# Shaping a nanobody against a bacterial ribosomal subunit interface protein

The target is a bacterial ribosomal subunit interface protein, possibly just one domain of it. The site covers a helix face running from Lys17 to Asn32, a strand from Lys5 to Phe8, and the N-terminal residues before that strand. Every structure and binding outcome here comes from computation, not experiment.

Target sequence: MSRLKINFETPQFTADKSLLDYISIKLAKAENYFDNIQSIDVYLKLENAGQIKDKQVDLKLRVPGKTLLASGADKSFEAAYDQAAGGLKKQILKYKERLRVSK

Starting nanobody: QVQLQESGGGLVQAGGSLRLSCAASGSWSNYIVMGWYRQAPGKEREFVAAITSSGLTDYADSVKGRFTISRDNAKNTVYLQMNSLKPEDTAVYYCAVLRRGPTLERYWGQGTQVTVSS

Structure prediction before any mutation:
């Protein structure tokens, strides 16, 4: 039985419950894509103060032999997460394809 | 350690219904996401449905409109109502929780068999 550890890091603020719930349920659903995941770190950052797209999400996904990284930035953390998750999905598919070709 | 006890699995004809239950030990406030996954023989485990402590739900596309997840906070129990069952729904169904702590860890139940005959 695999065990997935999820770490949230919010260095500049306290994330509200609805934001953490949004990301948590989306991560639970995304497990279909995340074979052999050792951990995932979710960084919620405020970047580019005074700009419209100042919410940043960084995702670090640890898999055997590699760390996959994706980022998103938008007007809300939810939208930034969705952007980062889309990028991470592409990297997971590439990682899985590389394993399949490596005989 | 988190203790999860599934119940409600069994054999049912296509078109029928089952209700799965999962009782979790400890304080309900420690579980951020509770949900159900399933695994058919020879296939990877797949997400079925989840519900957060605030009541937010999500479903796999293959079960939307047929399955409903709900929770009873007083009993520390999550339910999966499965309607319009198809042979393709045949699998072992696992309850899972995401527990609050220094890190968020997922814990799994032992599973309950659901078999849908044509």
């Amino acid at each position: 039985m695999s065990r997935l550890k999820i770490n949230f890091e919010t260095p500049q603020f306290t994330a509200d419950k609805s934001l953490l719930d949004y990301i948590s349920i989306k991560l639970a659903k995304a497990e279909n894509y995340f074979d052999n995941i050792q951990s995932i770190d979710v960084y919620l950052k405020l970047e580019n103060a005074g700009q419209i797209k100042d919410k940043q999400v960084d995702l670090k996904l640890r898999v055997p032999g590699k760390t996959l990284l994706a980022s998103g930035a938008d007007k809300s953390f939810e939208a930034a997460y969705d952007q980062a998750a889309g990028g991470l999905k592409k990297q997971i598919l590439k990682y899985k394809e590389r394993l399949r070709v490596s005989k | 350690q988190v203790q999860l006890q599934e119940s409600g699995g069994g054999l049912v004809q296509a078109g029928g219904s089952l209700r799965l239950s999962c009782a979790a030990s400890g304080s309900w406030s420690n579980y951020i996401v509770m949900g159900w996954y399933r695994q058919a023989p020879g296939k990877e485990r797949e997400f079925v449905a989840a519900i957060t402590s605030s009541g937010l739900t999500d479903y796999a596309d293959s079960v939307k409109g047929r399955f409903t997840i709900s929770r009873d906070n007083a009993k520390n129990t999550v339910y999966l109502q499965m309607n319009s069952l198809k042979p393709e729904d045949t699998a072992v169904y696992y309850c899972a929780v995401l527990r609050r702590g220094p890190t968020l860890e997922r814990y799994w139940g032992q599973g309950t068999q659901v078999t849908v005959s044509s």

Residues are numbered sequentially along each chain, not by an antibody scheme. All replacements are in the nanobody's binding loops, CDR1 to CDR3. Each design is built on and compared with the best design so far, initially the starting nanobody.

## 1. Positions 32 and 52

Histidine goes in place of Ile32 in CDR1, and lysine in place of Thr52 in CDR2. Ile32 grazes the target's Asp21 and Ser24, while Thr52 rests against its Asp21 and Ile25.

The design is expected to be a much weaker binder. No reliable pose emerges, so there are no new contacts to read. Lysine may be too long for this spot against the helix, but histidine could also be responsible.

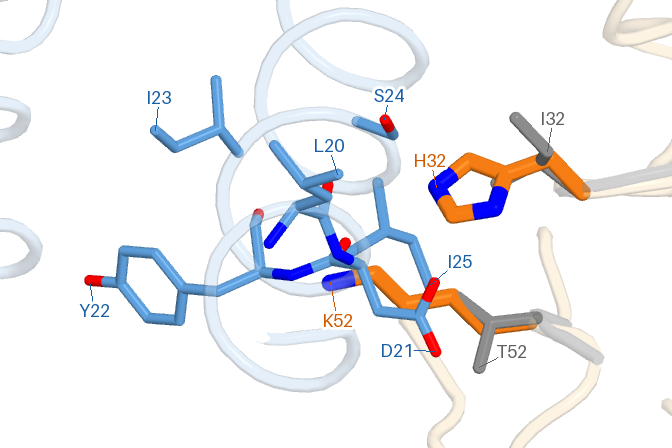
His32 and Lys52, laid onto the earlier design's pose near target Asp21, Ser24 and Ile25, with old side chains gray, new ones orange and target residues blue. Here and below, any dashes link polar atoms that lie close in one sampled model; the discussion ignores those that don't recur across predictions.

## 2. Position 58

Glutamate goes in place of Asp58 in CDR2. The aspartate lies against the target's Ile25 and forms a salt bridge with its Lys29.

This is a better predicted binder and becomes the best design so far. Glu58 bridges to both Lys26 and Lys29 on the target while still touching Ile25. One extra methylene probably gives the same negative charge enough reach to serve two lysines.

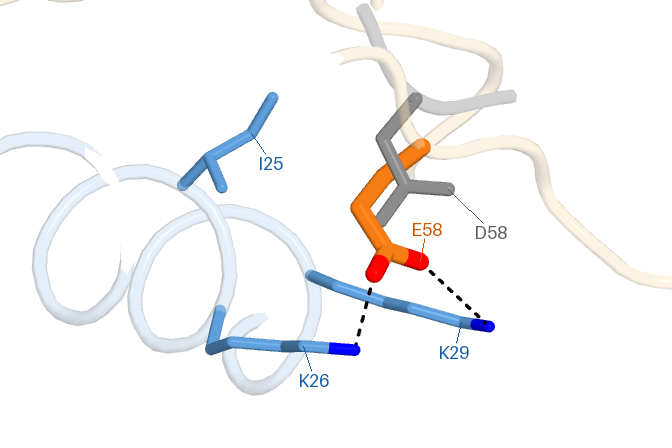
Glutamate in place of Asp58, beside target Ile25, Lys26 and Lys29.

## 3. Positions 106 and 107

In CDR3, leucine goes in place of Arg106 and phenylalanine in place of Tyr107. The arginine pairs with the target's Glu31, and the tyrosine leans on its Arg3.

Predicted binding is about the same, and neither replacement is kept. Leu106 contacts target Glu31, while Phe107 only brushes target Met1. The nanobody's Arg45 takes over the salt bridge to Glu31, which may offset the losses.

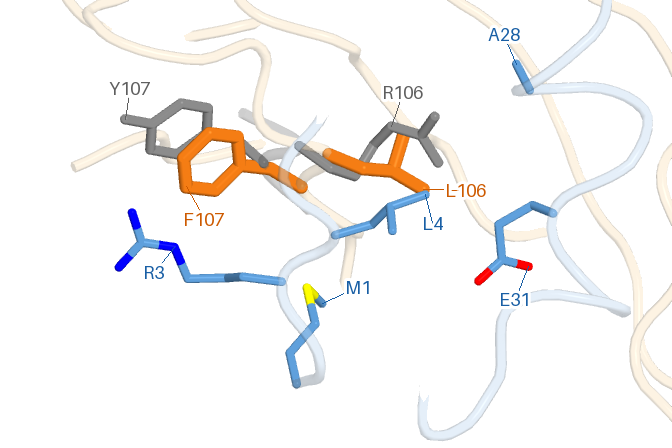
Leu106 and Phe107, with target Met1, Arg3 and Glu31.

## 4. Position 52

Isoleucine goes in place of Thr52, which sits against the target's Asp21 and Ile25.

A much poorer predicted binder results, with no dependable pose. Isoleucine branches like threonine but is larger and lacks the hydroxyl. Together with design 1, this suggests a tight site that favors a small polar side chain.

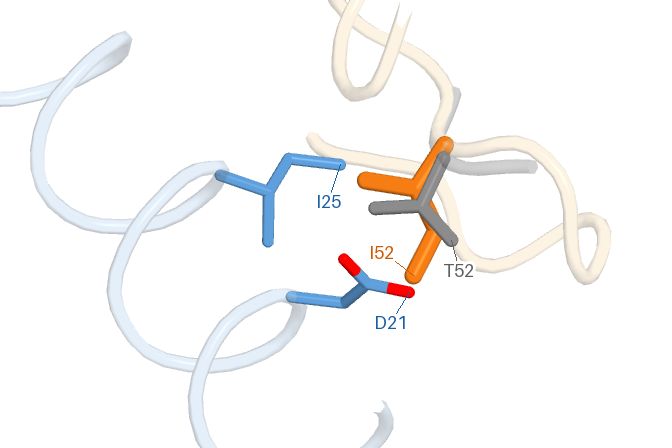
Isoleucine in place of Thr52, near target Asp21 and Ile25.

## 5. Positions 54 and 98

Threonine goes in place of Ser54 in CDR2, and alanine in place of Leu98 in CDR3. The serine hydrogen-bonds to the target's Asp21, and the leucine packs against its Ile6.

The design is expected to bind about as well as before and is set aside. Thr54 preserves the hydroxyl and its bond, whereas Ala98 makes no lasting target contact. A new salt bridge from the nanobody's Asp61 to target Lys29 may help compensate.

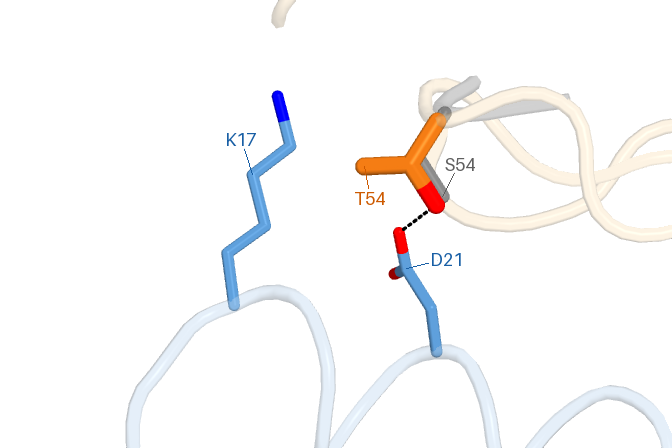
Threonine in place of Ser54, with target Lys17 and Asp21.

## 6. Positions 104 and 107

In CDR3, proline goes in place of Leu104 and histidine in place of Tyr107. Leu104 touches the target's Ile6 and Phe8 and makes a backbone hydrogen bond with Ile6. Tyr107 contacts target Arg3.

Predicted binding hardly changes, so the pair is not kept. Pro104 still meets target Phe8 but, lacking an amide hydrogen, loses the backbone bond. His107 has no stable contact. New salt bridges, from nanobody Asp61 to target Lys29 and nanobody Arg100 to target Asp21, may balance this.

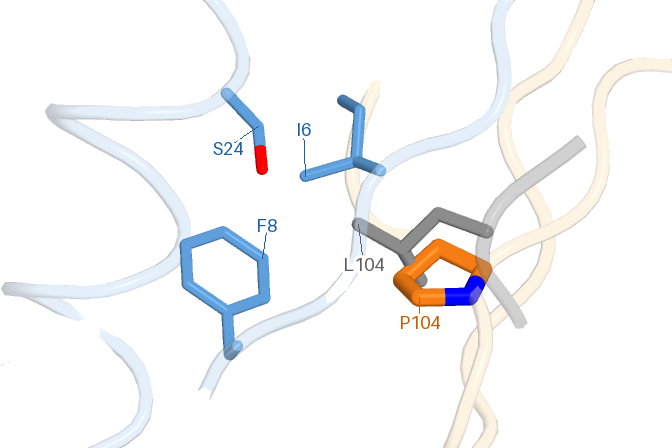
Proline in place of Leu104, with target Ile6, Phe8 and Ser24.

## 7. Positions 103 and 106

In CDR3, serine goes in place of Thr103 and glutamine in place of Arg106. The threonine skims the target's Lys5, Ile6 and Asn7, and the arginine forms a salt bridge with its Glu31.

The design is expected to be a stronger binder, and both replacements are carried forward. Ser103 settles against target Lys5. Gln106 contacts target Arg3 and Leu4, bonding to the Leu4 backbone through both its own backbone and its side chain. CDR3 seems to lie more snugly along the target's strand, though neither replacement can be credited alone.

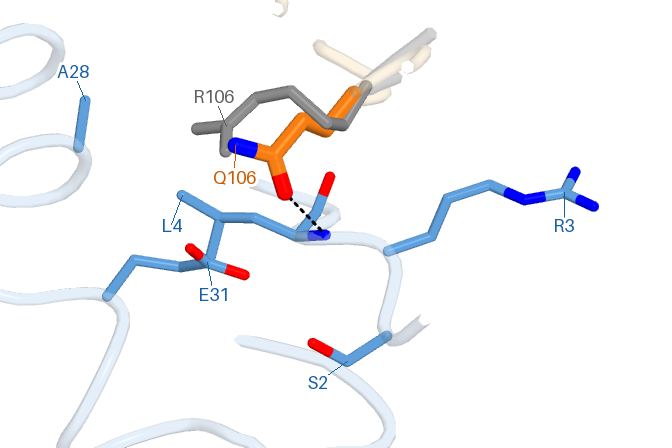
Glutamine in place of Arg106, with target Arg3, Leu4 and Glu31.

## 8. Positions 57 and 58

In CDR2, arginine goes in place of Thr57 and glutamine in place of Glu58. Thr57 just reaches the target's Ile25, while Glu58 pairs with its Lys26 and Lys29.

This is a far poorer predicted binder. Gln58 still touches target Ile25 and Lys29 but forms neither salt bridge, and Arg57 adds no real contact. Removing a negative charge and adding a positive one beside two lysines probably explains the drop.

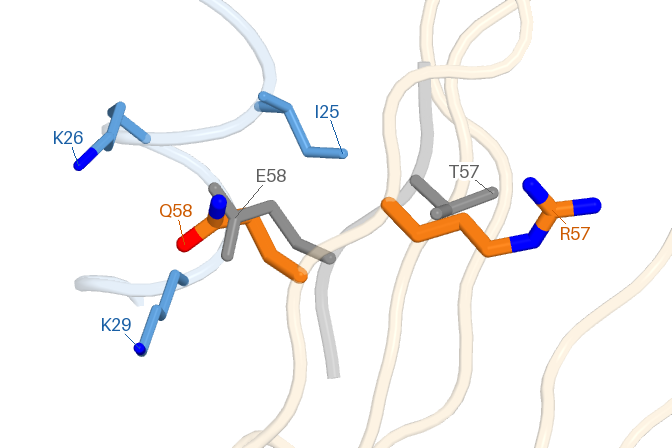
Arg57 and Gln58, near target Ile25, Lys26 and Lys29.

## 9. Positions 56 and 59

In CDR2, isoleucine goes in place of Leu56 and methionine in place of Tyr59. The leucine packs against the target's Tyr22 and Ile25, and the tyrosine's backbone bonds to its Lys29.

The result is expected to be a weaker binder. Met59 keeps the backbone bond, but Ile56 makes only glancing contacts with the helix. Branching closer to the backbone may spoil the fit, although losing the tyrosine ring could also matter.

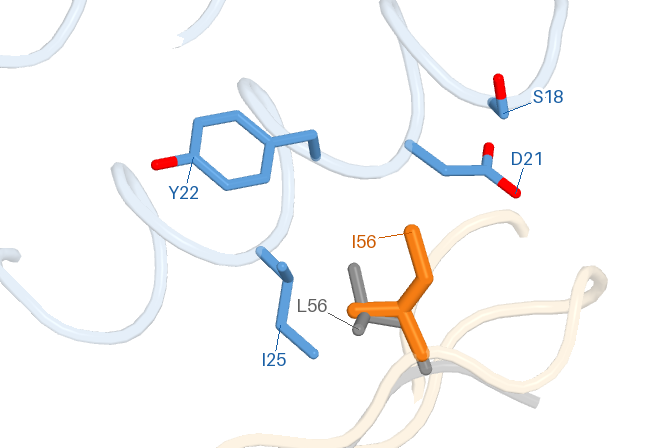
Isoleucine in place of Leu56, with target Ser18, Asp21, Tyr22 and Ile25.

## 10. Position 98

Threonine goes in place of Leu98, which now rests on the target's Leu4.

The design is expected to be a much weaker binder. Thr98 has no lasting target contact, and the nanobody's Gln106 loses both bonds to target Leu4. Since alanine was tolerated in design 5, on an earlier background, lost bulk seems an incomplete explanation. Threonine's polarity or branching at the beta carbon may disturb CDR3.

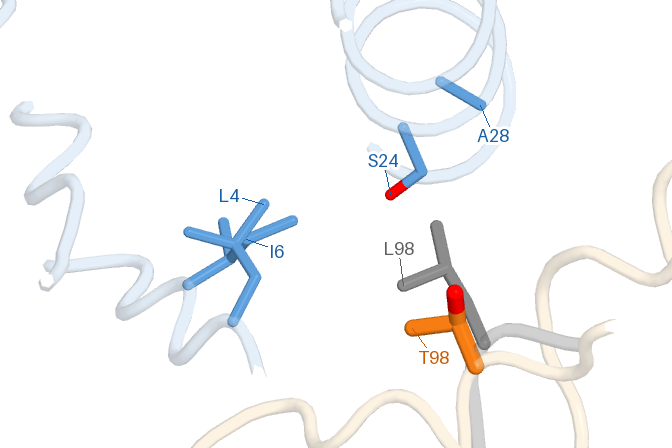
Threonine in place of Leu98, with target Leu4, Ile6, Ser24 and Ala28.

## 11. Position 53

Arginine goes in place of Ser53 in CDR2, which hydrogen-bonds to the target's Lys17.

As a predicted binder, the design is level with the best design so far and is not adopted. Arg53 forms a salt bridge with target Asp21 but brings positive charge close to target Lys17. Attraction and repulsion may roughly cancel.

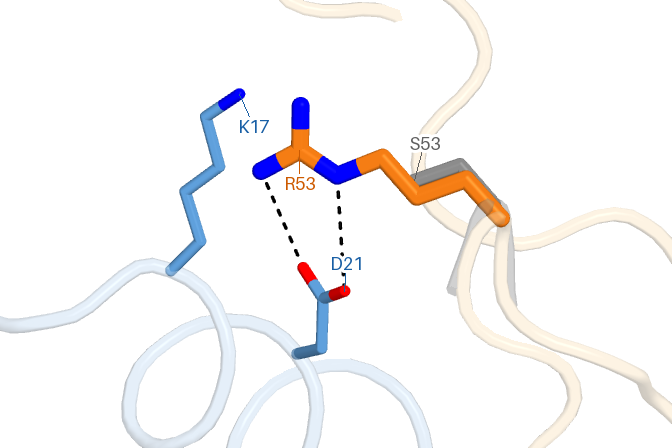
Arginine in place of Ser53, with target Lys17 and Asp21.

## 12. Positions 28 and 53

Threonine goes in place of Trp28 in CDR1, and aspartate in place of Ser53. The tryptophan has no consistent target contact, while the serine bonds to target Lys17.

The pair gives a better predicted binder and is carried forward. Asp53 forms a salt bridge with target Lys17, despite the like charge of target Asp21 nearby. That bridge is a plausible source of the gain. Thr28 makes no steady contact either, but an indirect contribution cannot be excluded.

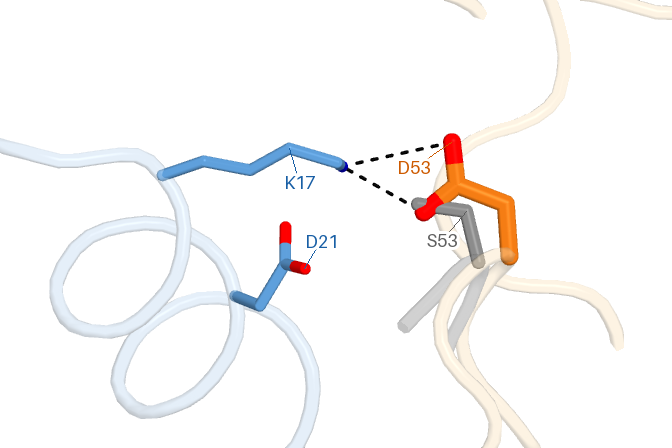
Aspartate in place of Ser53, with target Lys17 and Asp21.

## 13. Positions 104 and 106

Glutamine goes in place of Leu104, and arginine in place of Gln106. Leu104 touches the target's Phe8, and Gln106 contacts its Leu4 and hydrogen-bonds to its Glu31. Their backbones pair with target Ile6 and Leu4, respectively.

A much weaker binder is expected. Both backbone bonds survive, Gln104 adds a hydrogen bond to target Ser24, and Arg106 forms a salt bridge with target Glu31, so the contacts do not readily explain the drop. Placing a polar amide against target Phe8 may be costly, as may losing the packing on Leu4.

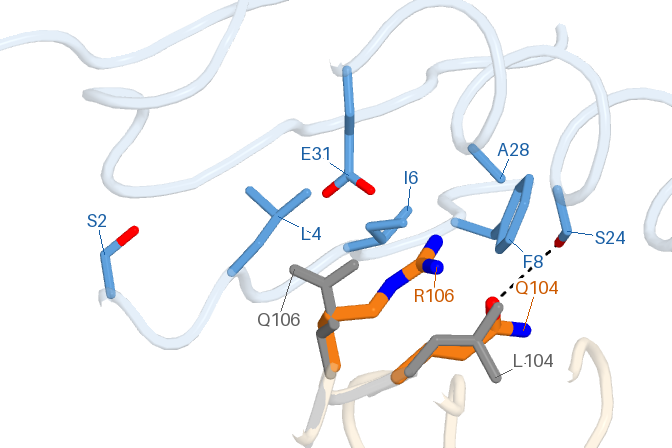
Gln104 and Arg106, with target Leu4, Ile6, Phe8, Ser24 and Glu31.

## 14. Positions 33 and 100

Phenylalanine goes in place of Val33 in CDR1, and methionine in place of Arg100 in CDR3. The valine packs against the target's Ser24 and Ile25, and the arginine sits near the like charge of its Lys17.

This is a poorer predicted binder. Phe33 extends to target Ala28, and Met100 grazes target Leu20. Meanwhile, nanobody Tyr37 and Ser54 lose their hydrogen bonds to target Ala28 and Asp21. The large ring may shift the helix away from these partners, though its effect is not isolated.

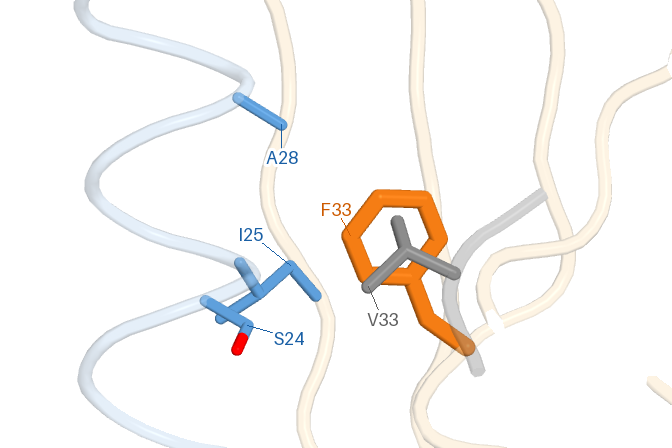
Phenylalanine in place of Val33, with target Ser24, Ile25 and Ala28.

## 15. Positions 33 and 50

Alanine goes in place of Val33, and valine in place of Ala50 in CDR2. Both original residues contact the target's Ile25, and Val33 also meets its Ser24.

The outcome is a far poorer predicted binder. Ala33 loses its contacts, Val50 touches target Ile25 and Ala28, and nanobody Glu58 loses its salt bridge to target Lys26. Moving bulk from one position to the other probably changes how the helix seats.

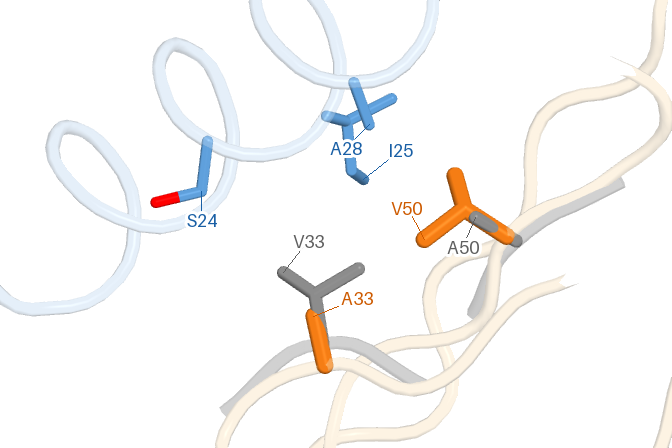
Ala33 and Val50, with target Ser24, Ile25 and Ala28.

## 16. Position 98

Isoleucine goes in place of Leu98, which here packs against the target's Ile6.

The design is expected to be a weaker binder. Ile98 only brushes target Ile6, Ser24 and Ala28. Size and hydrophobicity are essentially unchanged, pointing to shape: like threonine, isoleucine branches at the beta carbon, which this position appears to dislike.

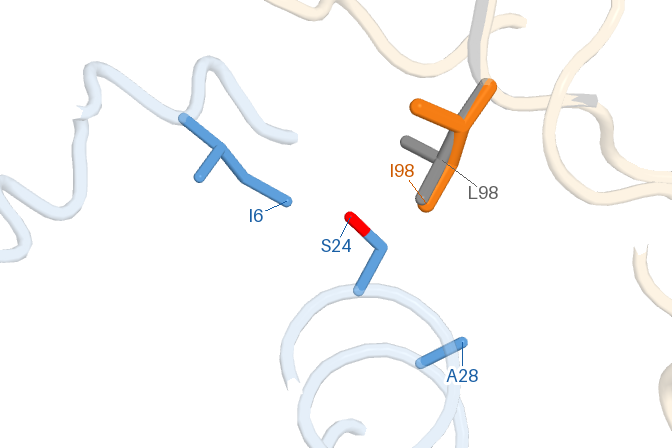
Isoleucine in place of Leu98, with target Ile6, Ser24 and Ala28.

## 17. Positions 53 and 54

Glycine goes in place of Asp53, and lysine in place of Ser54. The aspartate pairs with the target's Lys17, and the serine hydrogen-bonds to its Asp21.

The changes yield a poorer predicted binder. Neither new residue holds a target contact, even though lysine could in principle pair with Asp21. Losing both short polar links likely loosens CDR2.

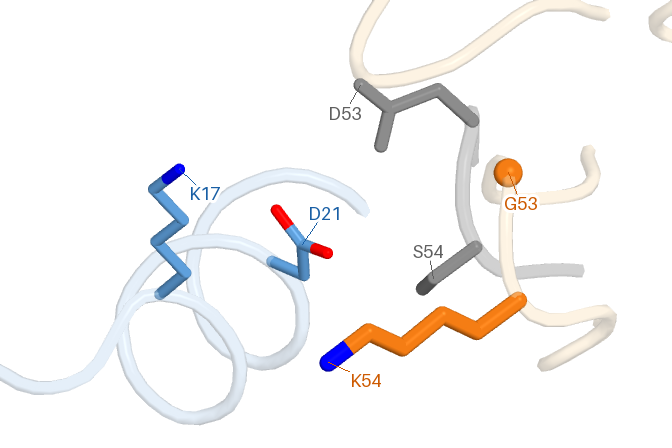
Gly53 and Lys54, near target Lys17 and Asp21.

## What the target asks of a binder

Design 12 is the best overall, carrying Thr28, Asp53, Glu58, Ser103 and Gln106. It is expected to be a much stronger binder than the starting nanobody, and its modelled interface is moderately confident.

Final nanobody: QVQLQESGGGLVQAGGSLRLSCAASGSTSNYIVMGWYRQAPGKEREFVAAITDSGLTEYADSVKGRFTISRDNAKNTVYLQMNSLKPEDTAVYYCAVLRRGPSLEQYWGQGTQVTVSS

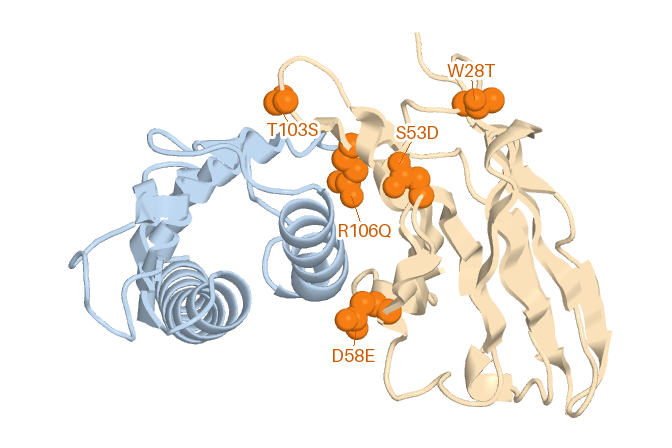
The final complex, with the target pale blue, the nanobody pale orange and side chains that differ from the start as orange spheres.

The predictions favor a close fit around the target's Ile25, supplied by the nanobody's Val33, Ala50, Thr52 and Leu56. Framework residues Tyr37 and Phe47 hold the helix further along, around target Ala28. On either side, acidic groups suit the target's lysines: Glu58 reaches Lys26 and Lys29, and Asp53 meets Lys17. A small hydroxyl-bearing residue at nanobody position 54 suits target Asp21.

Along the target's strand, the predictions favor CDR3 backbone pairing with Leu4 and Ile6, with leucine at nanobody positions 98 and 104, and Ser103 together with Gln106. They argue against enlarging Thr52, beta-branched residues at 98, reshaping the side chains around target Ile25, and trading negative for positive charge near target Lys26 and Lys29.